# A nanobody at the surface of TonB

## The starting interface

The starting design is a nanobody that sits against the energy transducer TonB of Rheinheimera sp., touching it with all three CDR loops and part of its framework. All structures and binding outcomes here are computational estimates, and none has been measured.

Target: MKKSCLLLVSAIISSSACSNLNQSSEIEYLDLVGDKEAVESYWVVDRVVVPGYPATAGKNGISGCVEFTLIIDANGKPQNMAVIKSFPGSTFNKKAYEALRKFRWAPGASNTQKQPVLTTIQLDFTTQKSVNHAEAYSACKI

Starting design: EVQLVESGGGVVQPGGSLRLSCVASRINFSLREMAWYRQTPGNQRDWLATINHEGTTEYADSVKGRFTVSRDNAKNTVYLQMNSLRPEDTALYYCRDQFYGYWGQGTLVTVSS

This is the structural model for those sequences.
Amino acid sequence: MKKSCLLLVSAIISSSACSNLNQSSEIEYLDLVGDKEAVESYWVVDRVVVPGYPATAGKNGISGCVEFTLIIDANGKPQNMAVIKSFPGSTFNKKAYEALRKFRWAPGASNTQKQPVLTTIQLDFTTQKSVNHAEAYSACKI
Amino acid sequence: EVQLVESGGGVVQPGGSLRLSCVASRINFSLREMAWYRQTPGNQRDWLATINHEGTTEYADSVKGRFTVSRDNAKNTVYLQMNSLRPEDTALYYCRDQFYGYWGQGTLVTVSS
């Protein structure tokens, strides 16, 4: 077994760059869930795709969100995208997934090793005729 | 650290206008969807307007036609032009980075005769 704590001096002070593989993902990553500023130090979003609005939700004035976990891989692409929170129900999941899989990141200035990271992203859905603003704020902070 | 700093709040008479600014630092602003919210005491924050990275805007019905959101990517700034102000527009106004949910500190708008 190899320790991967030697991946990157600056990133490794936090990550140790260890290669003890997480067998479930096949991608070695640094867990940065809950630390969005650290994520931004490693990976800067380079392409954003606006999700389509589901027609029924738009017609009925429904706002909501979908939150994913994902790995930003060494090529700046989203991998292992999984929904961890959504509101209301699965209403927005398909449109959110279709958009998020097209997002791209570029390495941050200090991420010369292109260290993959685990993070979360919430995609928000708001509409002019929202009838559920209070619920959407409570669930999604939108 | 990421910062969103609102300014331009103040006291204005009904029917008046104000322009709010929100300056972002340490984010790649041109790719961020930005939004304006407001909050009155004892209530949740209410969404008002969004401007996406392509410049497309959307407004809550309560402000449509009176408020205009815009952005200047060279200045890392999102604006809220508020016209025909009413006493019910009195609130703390916040900007938000919709990508990661960063909030500013808020700027107070008071509309009173």

Numbering runs sequentially along each chain, without an antibody scheme. In CDR1, N28 and L31 lie along TonB's V44–D46 strand, and R32 forms a salt bridge with TonB's E40. In CDR3, F99 meets TonB's V45 and F103, while Y100 and Y102 rest on the helix carrying TonB's K36. CDR2 reaches TonB's V48 and Q128, and the framework leans on its C-terminal end.

Each variant mutates the incumbent, meaning the best nanobody so far.

## CDR1 and CDR3 along the helix and strand

After L31P/R32Y, how well does the nanobody bind?

Result: Probably far less well than before, and no reliable pose emerges. L31 lay against TonB's V45 and D46, and R32 paired with its E40. Proline constrains the backbone and tyrosine lacks the positive charge, so either could be responsible.

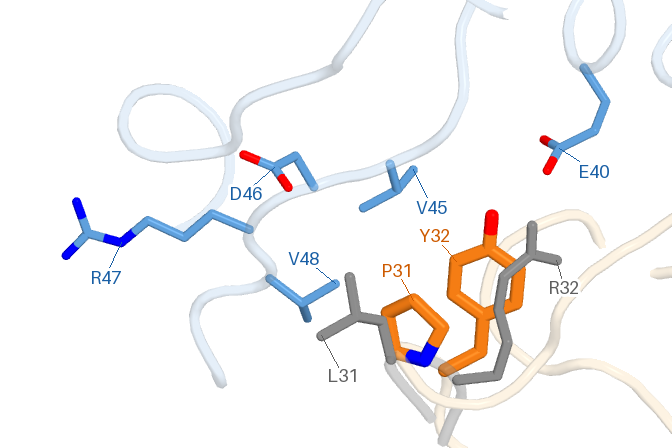
L31P/R32Y beside TonB's E40 and V45–V48, with old side chains gray, new ones orange and target residues blue. The close-ups each come from a single predicted structure, whose polar contacts are dashed; the discussion ignores those that don't recur across predictions.

Is L31P/Y102K expected to increase affinity?

Result: No, a large decrease is expected, again without a dependable pose. Besides the proline in CDR1, a lysine replaces the ring that rested on TonB's K36, which may bring like charges together.

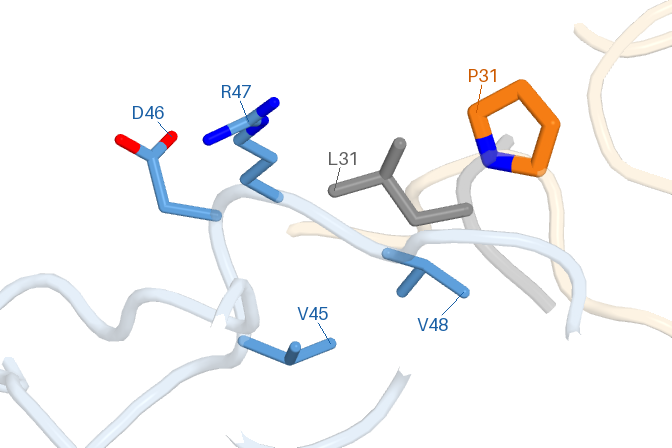
L31P, overlaid on the earlier pose, near TonB's V45–V48.

What is the expected outcome of N28D/Y100N?

Result: Probably much weaker binding, with the placement uncertain. N28 touched TonB's V44 and hydrogen-bonded to its V45 backbone, and aspartate lacks the amide hydrogens that might make that bond. At position 100, asparagine offers much less surface than the tyrosine that covered TonB's K36 and E40.

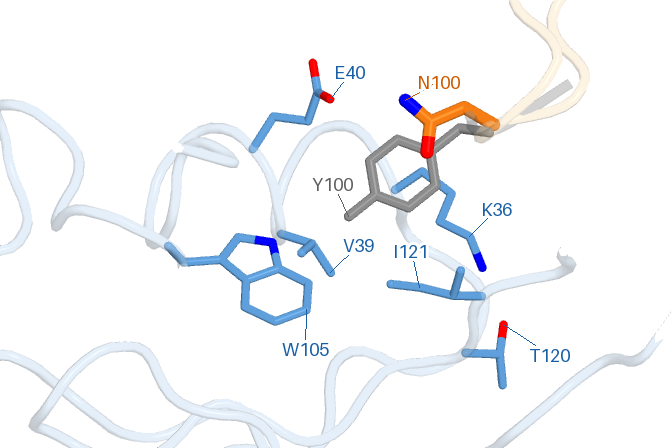
Y100N, overlaid on the earlier pose, near TonB's K36, E40, W105 and I121.

Does L31T/Y102H outperform the incumbent?

Result: No, it is predicted to underperform badly, and it cannot be placed with confidence. Both side chains become smaller and more polar, plausibly weakening the packing on TonB's V45 and D46 and on its K36.

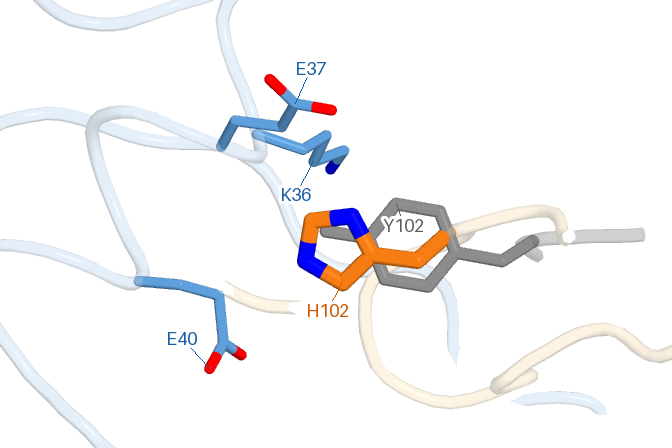
Y102H beside TonB's K36, E37 and E40.

After L31M/Q98K, how well does the nanobody bind?

Result: Probably better than before, and this becomes the incumbent. The longer, flexible M31 lies along TonB's D46, R47 and V48. Where Q98 only grazed TonB's Q122 and D124, K98 settles against D124, a good charge match. The nanobody's F99 also gains contact with TonB's V48, and its Y100 with I121. Either mutation may account for the gain.

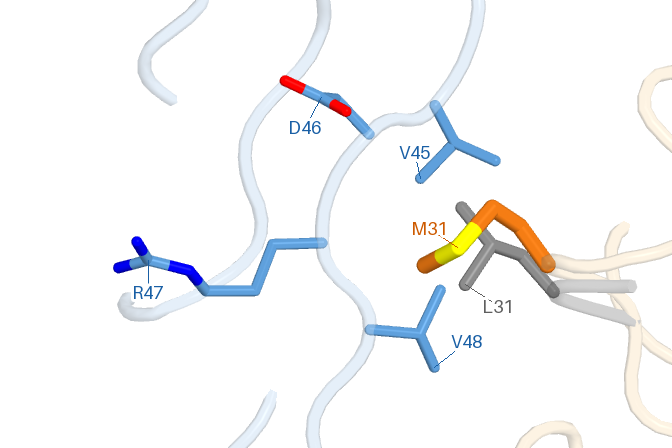
L31M alongside TonB's V45–V48.

## CDR3, the hydrophobic patch and the flanking loops

Is R32N/F99M expected to increase affinity?

Result: No, a steep drop is expected, and no trustworthy pose is found. F99 sat in a hydrophobic patch made of TonB's V45, V48, F103, W105 and I121. Methionine keeps that character, whereas asparagine cannot form R32's salt bridge with TonB's E40. That makes R32N the likelier cause, though it is not tested alone.

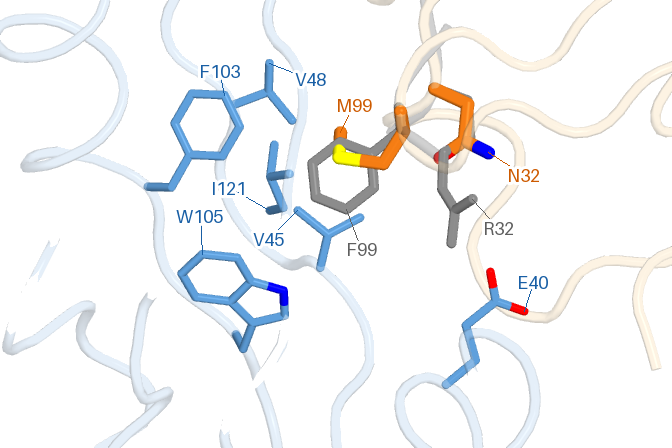
R32N/F99M among TonB's E40, V45, F103 and W105.

What is the expected outcome of N52Y/F99V?

Result: Probably diminished binding. In CDR2, Y52 rests on TonB's V50, which asparagine only brushed, and the nanobody's Y100 gains a hydrogen bond to TonB's W105. But V99 merely skims TonB's V48, I121 and Q122, suggesting that valine is too short for the patch.

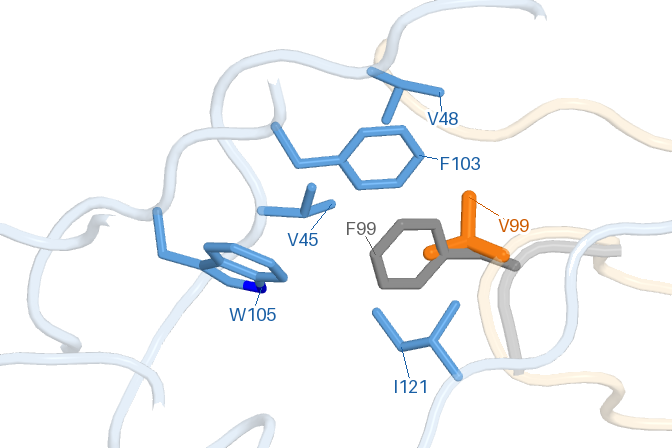
F99V facing TonB's V45, V48, F103, W105 and I121.

Does N28S/K98Y outperform the incumbent?

Result: No, it is predicted to fall far behind, with no convincing pose. Serine may be too short to keep N28's bond to TonB's V45 backbone, and tyrosine puts a bulky neutral ring where lysine met TonB's D124.

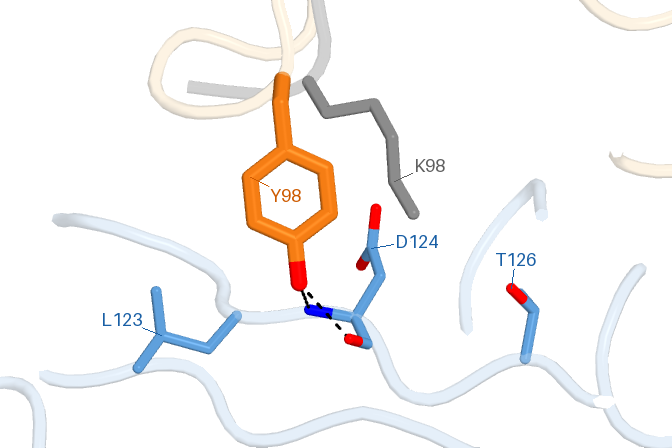
K98Y next to TonB's L123, D124 and T126.

After K98N/F99W, how well does the nanobody bind?

Result: Probably much less well. N98 hardly reaches TonB's D124. W99 keeps TonB's V45, V48 and F103 but loses W105 and I121, so the larger ring apparently fits differently. The nanobody's Y102 also loses a hydrogen bond to TonB's E40, and its E1 approaches the like-charged E37 of TonB.

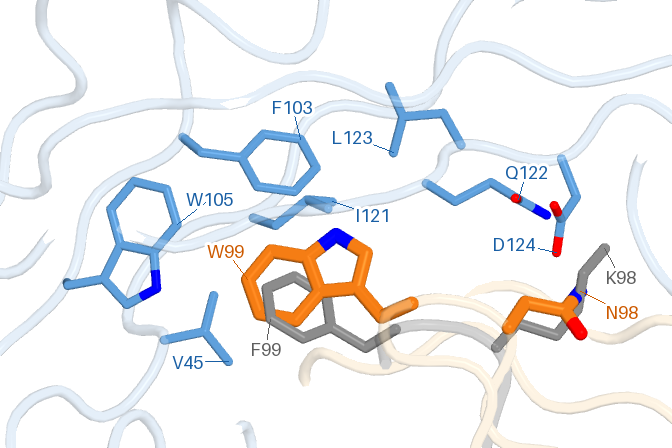
K98N/F99W near TonB's V45, F103, W105 and D124.

Is E58K/F99W expected to increase affinity?

Result: No, a large decrease is expected. In CDR2, K58 hydrogen-bonds to the backbone of TonB's T126, which glutamate scarcely touched. W99, however, holds only TonB's V48 and F103, and the bond from Y102 to TonB's E40 is lost again. That recurrence suggests tryptophan disturbs how CDR3 sits.

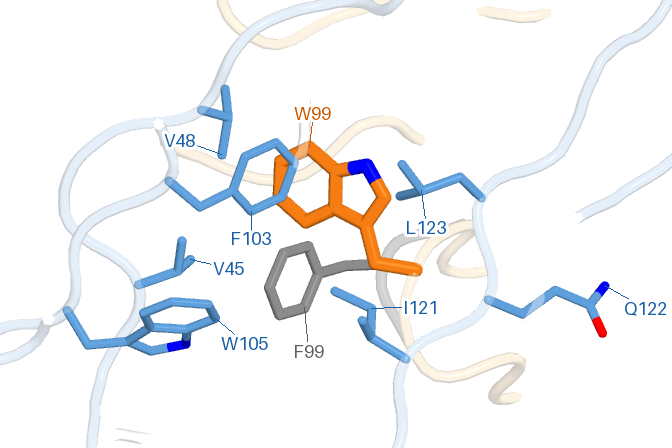
F99W among TonB's V45, V48, F103, W105 and I121.

What is the expected outcome of E58K/F99L?

Result: Probably improved binding, making this the incumbent. K58 again bonds to TonB's T126 backbone, and L99 rests on TonB's V45. Only position 99 differs from the previous variant, so leucine is clearly preferred to tryptophan in the prediction. It touches less of the patch than phenylalanine did, so its contacts do not explain the gain, and the share due to K58 is unknown.

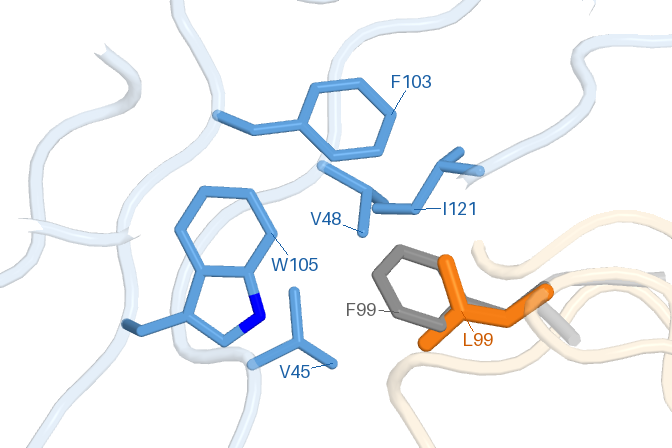
F99L facing TonB's V45, V48, F103, W105 and I121.

## The C-terminal edge and the CDR3 base

Does K58E/K98G outperform the incumbent?

Result: No, they are predicted to perform alike, and the incumbent stays. E58 trades the bond to TonB's T126 for contact with its Q128, and G98 gives up a salt bridge to its D124. Meanwhile the nanobody's W47 gains contact with TonB's T127, and its D97 no longer sits close to the like-charged E40 of TonB. These shifts may offset the losses, so neither lysine looks indispensable.

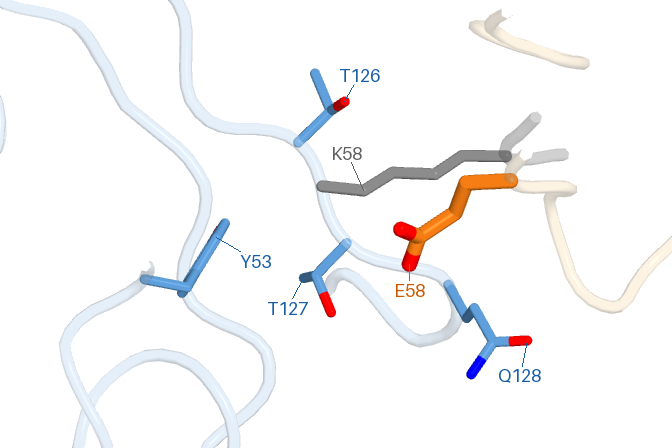
K58E beside TonB's T126, T127 and Q128.

After Y59Q/R96N, how well does the nanobody bind?

Result: Probably better than before, and it takes over as incumbent. Position 59 in CDR2 only grazes TonB's Q128 with either residue. N96, at the base of CDR3, abandons arginine's packing and backbone hydrogen bond at TonB's K141. In the framework, D61 gains contact with TonB's Q128 as K64 loses its bond there. These contacts offer no clear reason for the improvement.

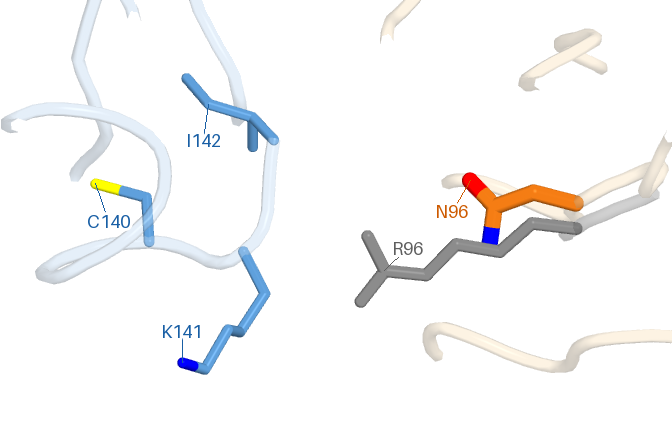
R96N near TonB's C140, K141 and I142.

## CDR1 and the acidic residues opposite

Is I27H/R32H expected to increase affinity?

Result: No, a large decrease is expected. H27 loses isoleucine's faint touch on TonB's E40, and H32, shorter than arginine and mostly neutral, loses the salt bridge to it. The nanobody's R26 pairs with E40 instead, and its H53 and Y102 gain bonds to TonB's backbone, but M31 slips off TonB's R47 and V48. R32 may therefore help position CDR1 as well as supply charge.

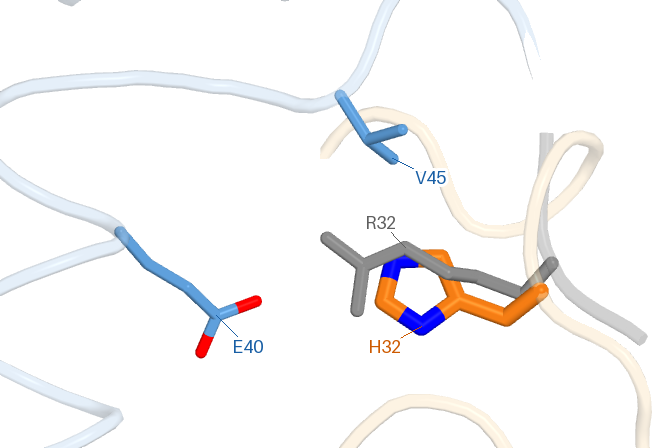
R32H beside TonB's E40 and V45.

What is the expected outcome of M31D/K98T?

Result: Probably greatly diminished binding, with no settled pose. Aspartate replaces methionine's packing along TonB's D46–V48 with a negative charge near D46, and threonine cannot keep the salt bridge to TonB's D124. Since the variant with G98 held its ground, M31D is the stronger suspect.

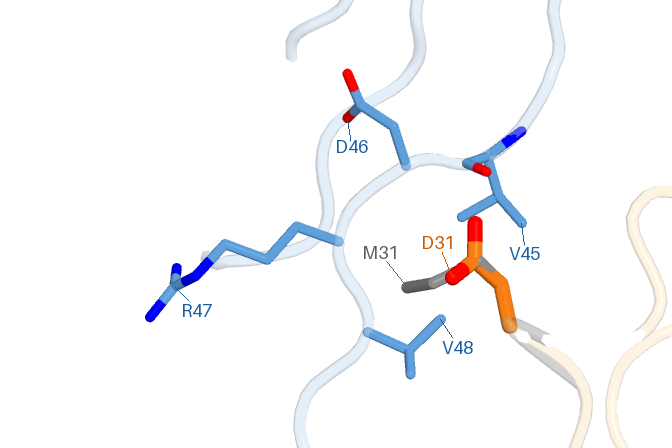
M31D, overlaid on the earlier pose, near TonB's V45–V48.

## What TonB asks of a binder

The best design carries L31M/E58K/Y59Q/R96N/Q98K/F99L. It is predicted to bind far better than the start, and its modelled interface is confident.

Final design: EVQLVESGGGVVQPGGSLRLSCVASRINFSMREMAWYRQTPGNQRDWLATINHEGTTKQADSVKGRFTVSRDNAKNTVYLQMNSLRPEDTALYYCNDKLYGYWGQGTLVTVSS

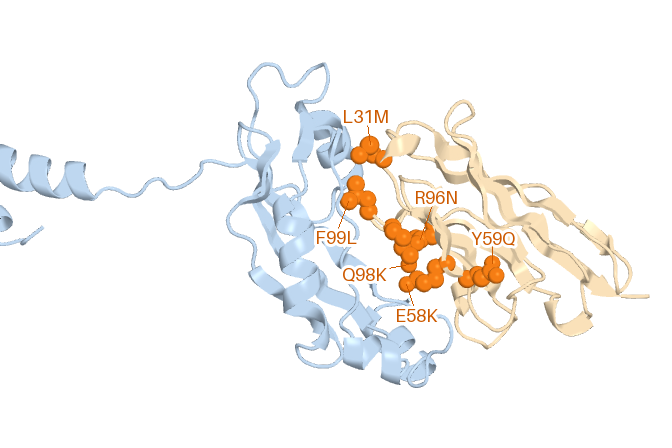
The final complex, with TonB pale blue, the nanobody pale orange and the mutated side chains as orange spheres.

Because every variant pairs mutations, most single-position preferences are inferences. In CDR1, the predictions favor N28 against TonB's V45 backbone, a long nonpolar residue such as M31 along TonB's D46–V48, and R32 opposite TonB's E40. In CDR3, they favor a medium-sized hydrophobic residue at 99, leucine or phenylalanine, against TonB's V45 and F103, with Y100 and Y102 covering TonB's K36 and E40. Lysines at 58 and 98 suit TonB's T126 backbone and D124 but appear replaceable, and arginine at 96 is not needed.

The predictions disfavor variants with proline, threonine or aspartate at 31, valine or tryptophan at 99, or tyrosine, asparagine or threonine at 98, as well as those that give up N28, R32, Y100 or Y102.